# Mutating a minibinder against a bacterial SCP2 domain-containing protein

The binder covered a largely helical patch on a bacterial SCP2 domain-containing protein, where methionines lay alongside a few polar side chains. Every structure and binding effect described here was predicted by computation, not measured.

Target sequence: MDTKGPSVPTFLSEDHFILAHEGLNSDPGFLSVISNVELSVQFDVSGANGGDVSYYLKVADGSAETQLGSLDGVDVTVSSDYETSQAISKGELNVQMAFMTGKIKVGGNMAKIMMHQGVLNEYARVLSGLDIEY

Starting binder: SPVKILSKEELRVQFRELMGVFEESRRKIKEEPENLEEHMREFQRKRAKYMRILEPNEDTVLEAMEEEEAEEAEANQ

Co-folded model of the target and the binder:
């Protein structure tokens, strides 16, 4: 098999998060900011074409796990509509701007969110560099 | 300036002040959307000031806020 499949992953697909998982765990900047962090974040996106989509980021022991689905007992929840999630993924909307304007709704352990904004920033940066189809 | 050693309670106060700055900034952005970039810049500047104190004491801050949340939950039973 001398080439990857002919298409790039679709936004919020399982293949999207396979690519994201590999990208995060090979990105020196992201790995640097998570080295001493324990953080779990549940993302819920409303209004995608196939219905609502949930995925998570779990950071522990110097590495990360991100995939579709729900994780029990997360530190933080983040909710957004599809348009906002897409804009962030494209790098068109800054995560902190979305947070401060209320375009994303954040709940749970606010101390962890405020202390680890750098993790979310680097997560969004890595995802915005992925070759995916919108 | 030399790094001050802060007690757990002093760190709680610093974090609560940061949360106040955060909420004030969100209100200003809602009330003055035409000044969004100015309010964002001011928030980041103020946050950076608090983070110089809070970030070196991260574990203590997290513990303090977990203890405060647990105490409040028990008091409300």
């Amino acid at each position: 098999m001398d080439t990857k499949g002919p298409s790039v992953p679709t936004f919020l697909s399982e293949d999207h998060f396979i690519l994201a998982h590999e990208g995060l765990n090979s990105d020196p900047g992201f790995l640097s900011v998570i080295s001493n962090v324990e953080l779990s974040v549940q993302f819920d996106v409303s209004g995608a074409n196939g219905g609502d989509v949930s995925y998570y980021l779990k950071v522990a022991d110097g590495s990360a796990e991100t995939q579709l689905g729900s994780l029990d007992g997360v530190d933080v929840t983040v909710s957004s509509d599809y348009e906002t999630s897409q804009a962030i993924s494209k790098g068109e909307l800054n995560v902190q701007m979305a947070f401060m304007t209320g375009k994303i709704k954040v709940g749970g352990n606010m101390a962890k969110i405020m202390m680890h904004q750098g993790v979310l920033n680097e997560y969004a940066r890595v995802l915005s560099g992925l070759d995916i189809e919108y | 300036s030399p790094v001050k050693i802060l007690s757990k309670e002093e760190l709680r106060v610093q974090f609560r002040e940061l949360m106040g700055v955060f909420e004030e900034s969100r209100r200003k952005i809602k009330e003055e959307p035409e000044n969004l970039e100015e309010h964002m810049r001011e928030f980041q500047r103020k946050r950076a000031k608090y983070m110089r104190i809070l970030e070196p004491n991260e574990d203590t801050v997290l513990e303090a806020m977990e203890e405060e949340e647990a105490e409040e939950a028990e008091a409300n039973q």

The patch spanned target residues Q96 to G102 and M110 to Q117. Binder helices 1 and 2 reached both stretches, while helix 3 met the second. All mutations were in the 77-residue binder, so higher residue numbers always belong to the target. Each mutant was made from and compared with the baseline, the best design up to that point.

## F15→E

F15→E weakened predicted binding. In helix 1, F15 had rested against target A111 and M114, whereas the mutant could not be placed reliably. A carboxylate was probably a poor substitute for a ring on this nonpolar surface.

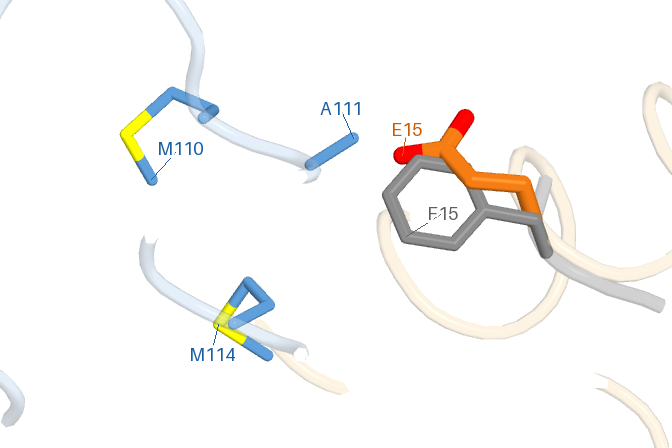
F15→E near target M110, A111 and M114, with the old side chain gray, the new one orange and target residues blue. Only one of the repeated predictions is pictured each time, with dashes for its possible hydrogen bonds; the text follows the consensus of the predictions, so the two can differ.

## L36→W/L54→W

L36→W/L54→W was inferior by the score. These helix 2 leucines had touched target M97 and M115, respectively. The mutant had no dependable binding geometry, perhaps because one or both tryptophans were too bulky.

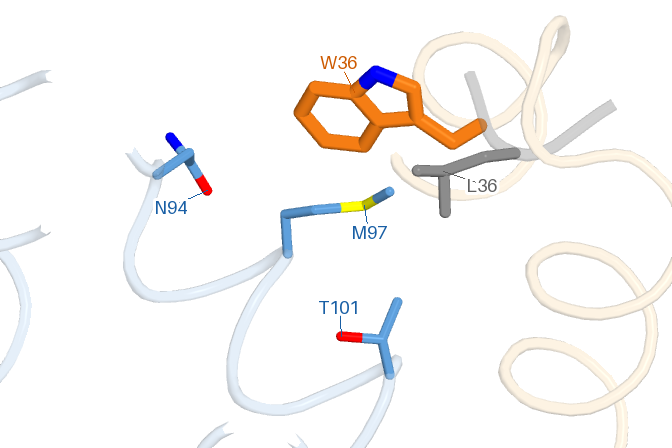
L36→W beside target N94, M97 and T101.

## F22→K

With F22→K, the binder was predicted to bind more weakly. The helix 1 ring had sat among target F99, M100 and M114, and the mutant's placement was uncertain. Lysine's positive charge may have suited that hydrophobic cluster poorly.

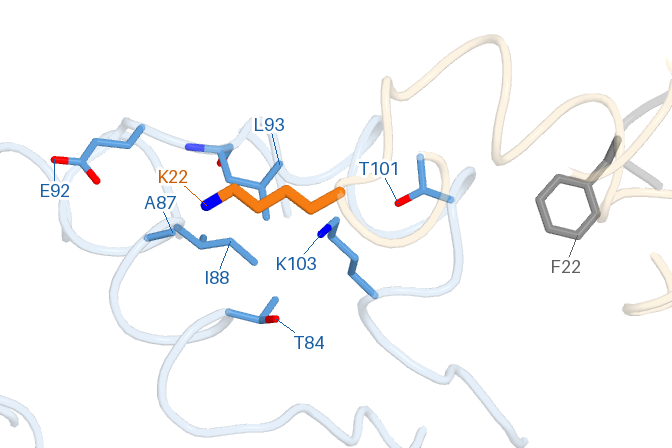
F22→K overlaid on the earlier pose, with target T84, A87, I88, E92, L93, T101 and K103.

## R26→L/L36→V/E58→L

R26→L/L36→V/E58→L gave a predicted loss. R26 had contacted target M100 and L36 target M97, while E58 in helix 3 lay against M115 and hydrogen-bonded to H116. A leucine side chain cannot make that bond, but no reliable complex emerged and no single mutation could be blamed.

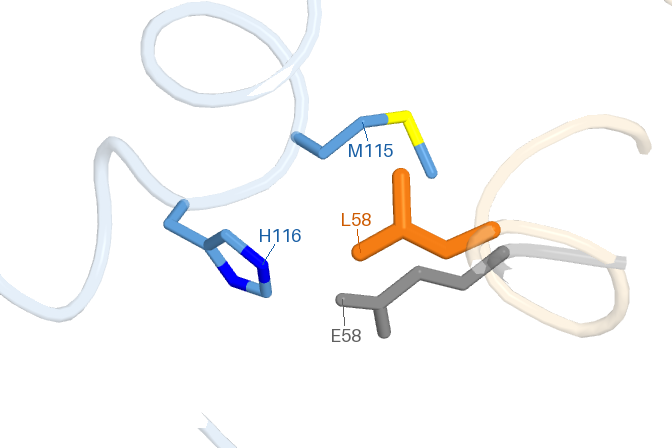
E58→L overlaid on the earlier pose, near target M115 and H116.

## L18→R/I29→V/R47→P

Predicted binding was weaker for L18→R/I29→V/R47→P. L18 had touched target M114 and I29 target M100, while R47 hydrogen-bonded to Q117 and the M114 backbone. The mutant's pose was unresolved. Proline would remove those bonds and might distort helix 2, though the other mutations could also have contributed.

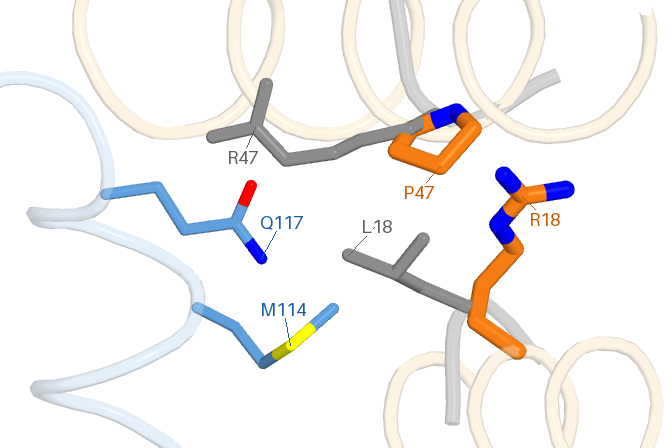
R47→P and L18→R overlaid on the earlier pose, by target M114 and Q117.

## I29→R

The I29→R mutant was inferior by the score. Isoleucine in helix 1 had leaned on target M100, and with arginine the binder found no convincing position. A long, charged side chain probably matched the methionine less well.

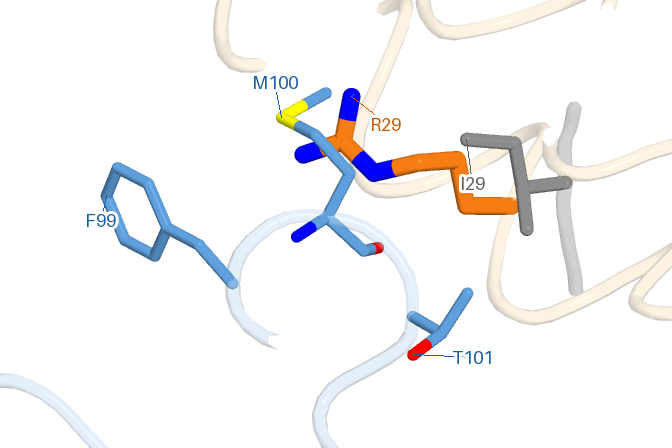
I29→R overlaid on the earlier pose, with target F99, M100 and T101.

## L18→K

L18→K produced a predicted loss. L18 had made a nonpolar contact with target M114. The mutant was not docked with confidence, but the cost of partly burying a charge offered a plausible explanation.

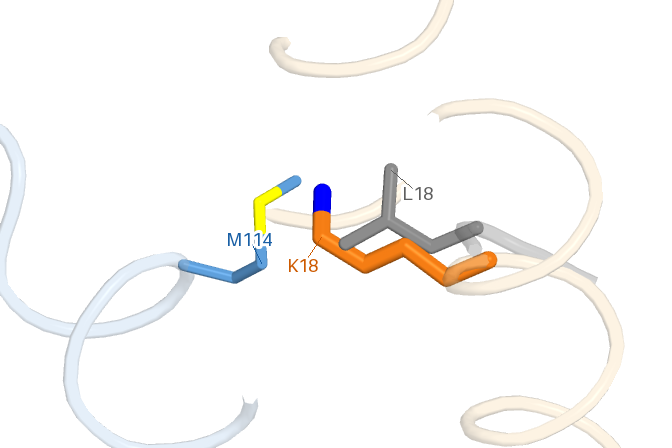
L18→K overlaid on the earlier pose, next to target M114.

## V13→A

V13→A left predicted binding about the same and was not kept. Neither side chain at this helix 1 position touched the target consistently, which probably explained the tolerance.

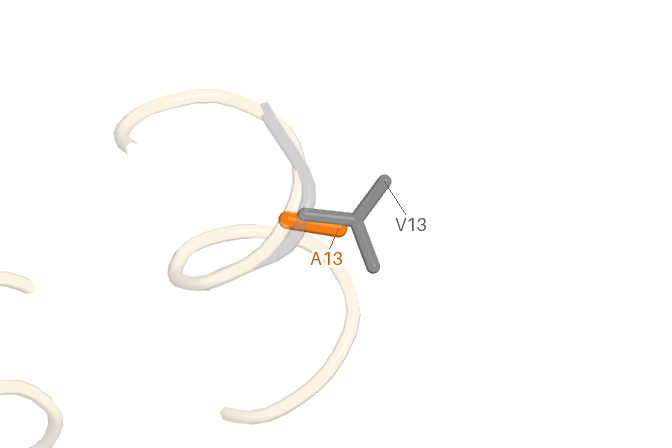
V13→A with the old binder overlaid on the new pose and no target residue close enough to draw.

## S25→W

S25→W was predicted to bind more weakly, so the starting design remained the baseline. The helix 1 serine had only grazed target M100. No trustworthy pose emerged with tryptophan, possibly for lack of room.

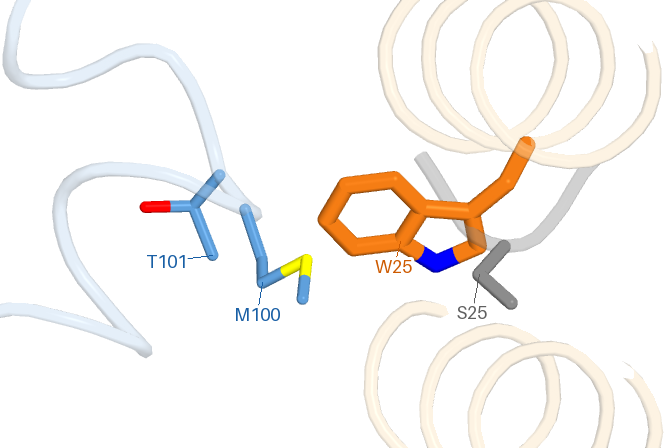
S25→W beside target M100 and T101.

## Q44→N/L62→F

Q44→N/L62→F brought a large predicted gain and became the baseline. In helix 2, N44 preserved the hydrogen bond to target Q96. In helix 3, F62 kept leucine's contacts with target A111 and K112 and extended to M115 and H116. Binder F15 also gained contact with M110. The ring's broader reach was a plausible cause, although neither mutation was tested alone.

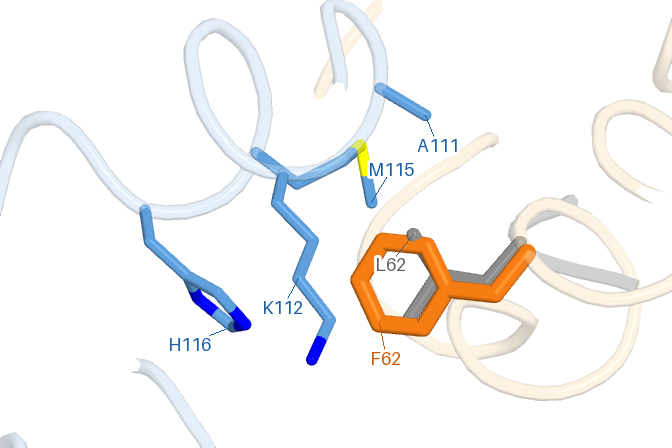
L62→F among target A111, K112, M115 and H116.

## R26→N/F43→L

R26→N/F43→L was far inferior by the score. R26 and F43 had met target M100 from helices 1 and 2, and the mutant could not be positioned reliably. Shortening both may have left that methionine poorly covered.

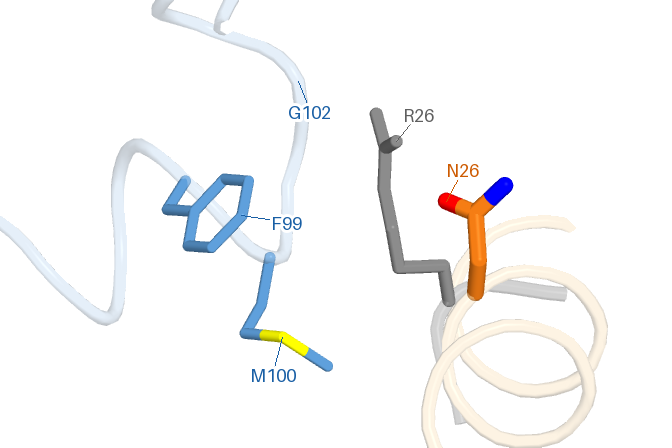
R26→N overlaid on the earlier pose, near target F99, M100 and G102.

## R26→I

Predicted binding was much weaker with R26→I. Arginine's contact with target M100 gave way to an uncertain pose, suggesting that a short, branched hydrophobe could not replace its long, flexible chain and charged tip.

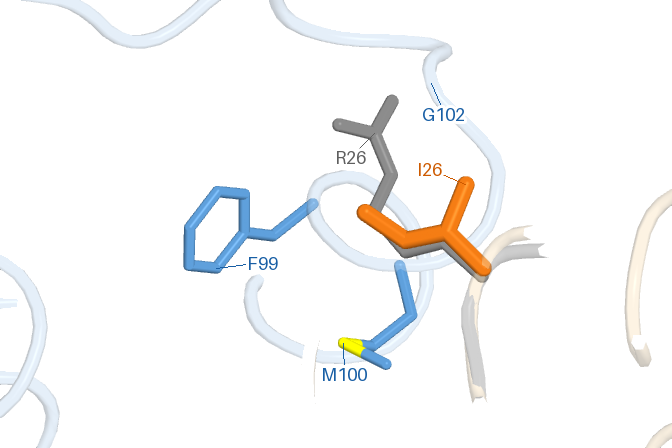
R26→I overlaid on the earlier pose, near target F99, M100 and G102.

## N35→K

N35→K was superior by the score and was carried forward. Neither residue at this loop position made a lasting target contact, and binder F15 lost its contact with M110. The contacts did not explain the gain.

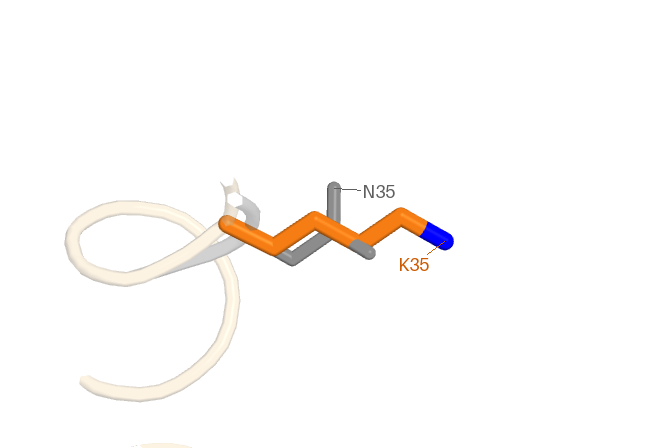
N35→K, with no target residue near enough to show.

## F22→E

F22→E made little difference to predicted binding and was not adopted. Glutamate touched target F99, M100 and M114 as phenylalanine had, perhaps through its methylene groups. The ring thus appeared dispensable in this baseline, although lysine had fared poorly in the starting design.

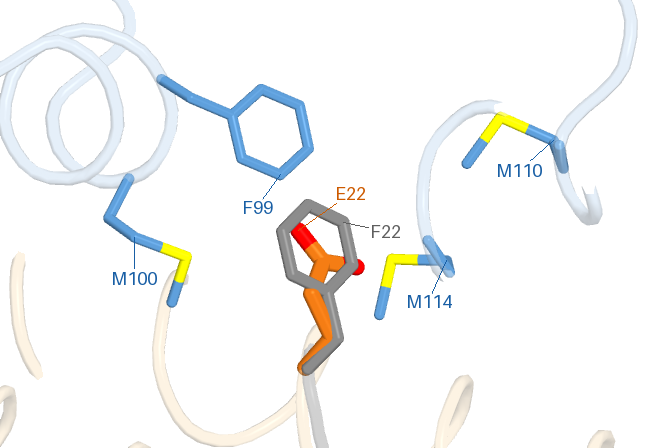
F22→E with target F99, M100, M110 and M114.

## F22→I

F22→I was predicted to bind more tightly and became the baseline. I22 kept target F99 and M114 but gave up M100. Along helix 1, F15 regained M110, R26 reached F99 and I29 reached T101. Binder R47 meanwhile lost its bond to the M114 backbone and its packing against Q117. The compact hydrophobe may have let helix 1 settle more favorably.

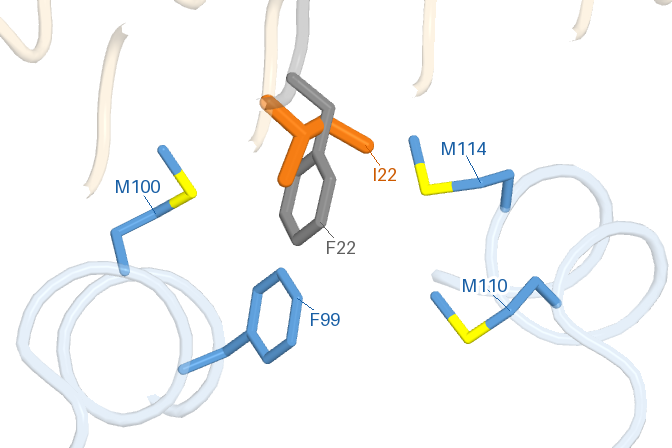
F22→I with target F99, M100, M110 and M114.

## M19→L

M19→L was about level by the score, and the baseline stood. Leucine held on to target M110 but not M114, suggesting that this helix 1 position's contact with M114 mattered little.

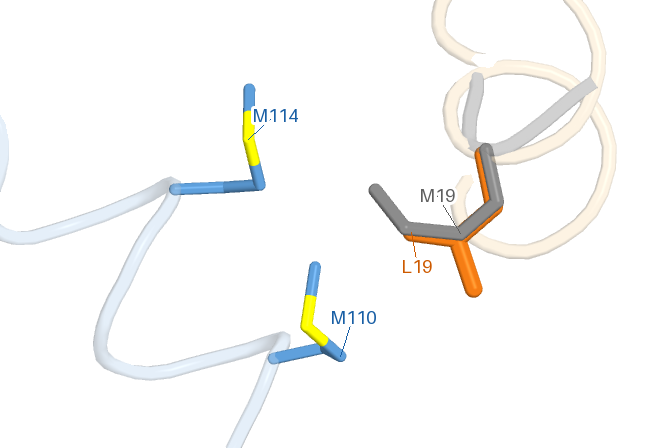
M19→L beside target M110 and M114.

## R26→W

R26→W caused a large predicted loss. Like arginine, tryptophan contacted target F99 and M100 and hydrogen-bonded to the F99 backbone. Elsewhere, binder M19 lost M114 and I29 lost T101. These modest changes hardly explained the size of the loss, so arginine's charge or flexibility may have mattered.

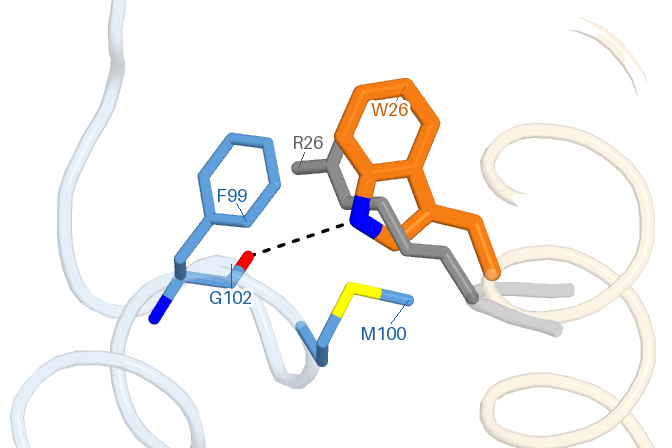
R26→W near target F99, M100 and G102.

## R47→K/N57→Q/V61→F

Predicted binding was stronger with R47→K/N57→Q/V61→F, and all three were kept. K47 retained arginine's contact with target M114 and hydrogen bond to Q117, adding a bond to Q96. Loop position 57 still made no steady contact. In helix 3, F61 covered A111 as well as the M115 that valine had touched. Binder M51 gained M114 and E55 gained M115, while M65 lost A111. The added bond or the larger ring could have helped, but their effects were not separated.

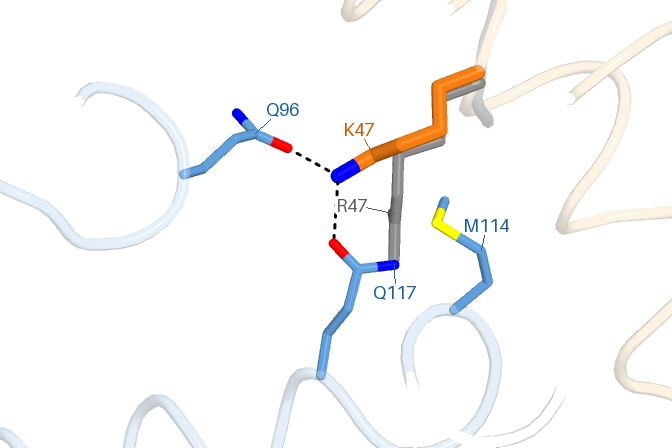
R47→K with target Q96, M114 and Q117.

## F43→R/F61→E

F43→R/F61→E was predicted to bind far more weakly. F43 had lain against target Q96 and M100, and F61 against A111 and M115. The mutant yielded no credible complex, probably because charges had replaced rings on mostly nonpolar surfaces, though each mutation's share was unknown.

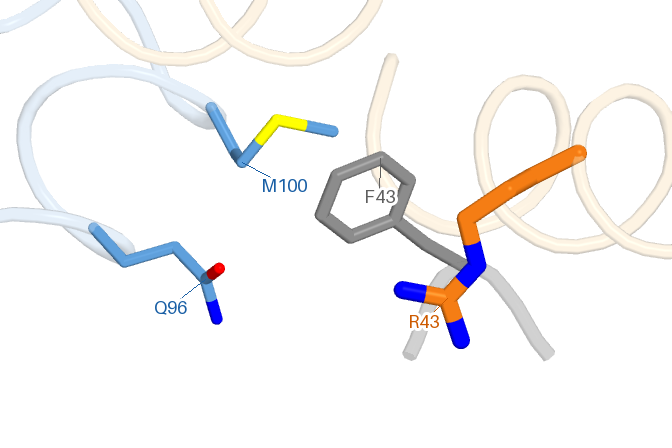
F43→R overlaid on the earlier pose, by target Q96 and M100.

## The final design

The best design carried F22→I/N35→K/Q44→N/R47→K/N57→Q/V61→F/L62→F. It was far superior to the start by the score, and its interface was modelled with confidence.

Final binder: SPVKILSKEELRVQFRELMGVIEESRRKIKEEPEKLEEHMREFNRKKAKYMRILEPQEDTFFEAMEEEEAEEAEANQ

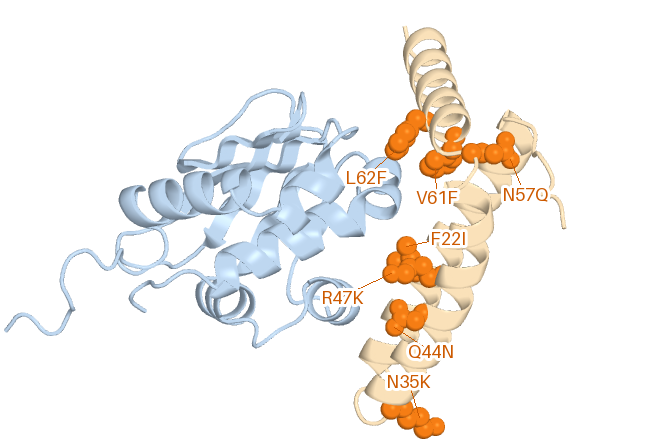
The final complex, with the target pale blue, the binder pale orange and side chains that differ from the start as orange spheres.

## What this target wants from a binder

The predictions favored nonpolar cover for the target's methionines. On binder helix 1, F15, L18 and M19 covered the area around target M110 and M114, I22 met F99 and M114, and I29 met M100 and T101. Position 19 also accepted leucine, and isoleucine did best at 22. On helix 2, L36, M40 and F43 covered the M97 and M100 area, while M51 and L54 met M115. On helix 3, phenylalanines at 61 and 62 spanned A111 and M115, though both arrived alongside other mutations.

The favored polar residues were R26, bonded to the target F99 backbone, and N44 and K47, which between them bonded to Q96 and Q117. Lysine was preferred at loop position 35 for no reason evident from the contacts.

The predictions argued against glutamate at 15, lysine at 18 or 22, arginine at 29, tryptophan at 25 and replacing R26. With less certainty, because they were tested only in combinations, they also disfavored tryptophans at 36 and 54, proline at 47 and charges at 43 and 61.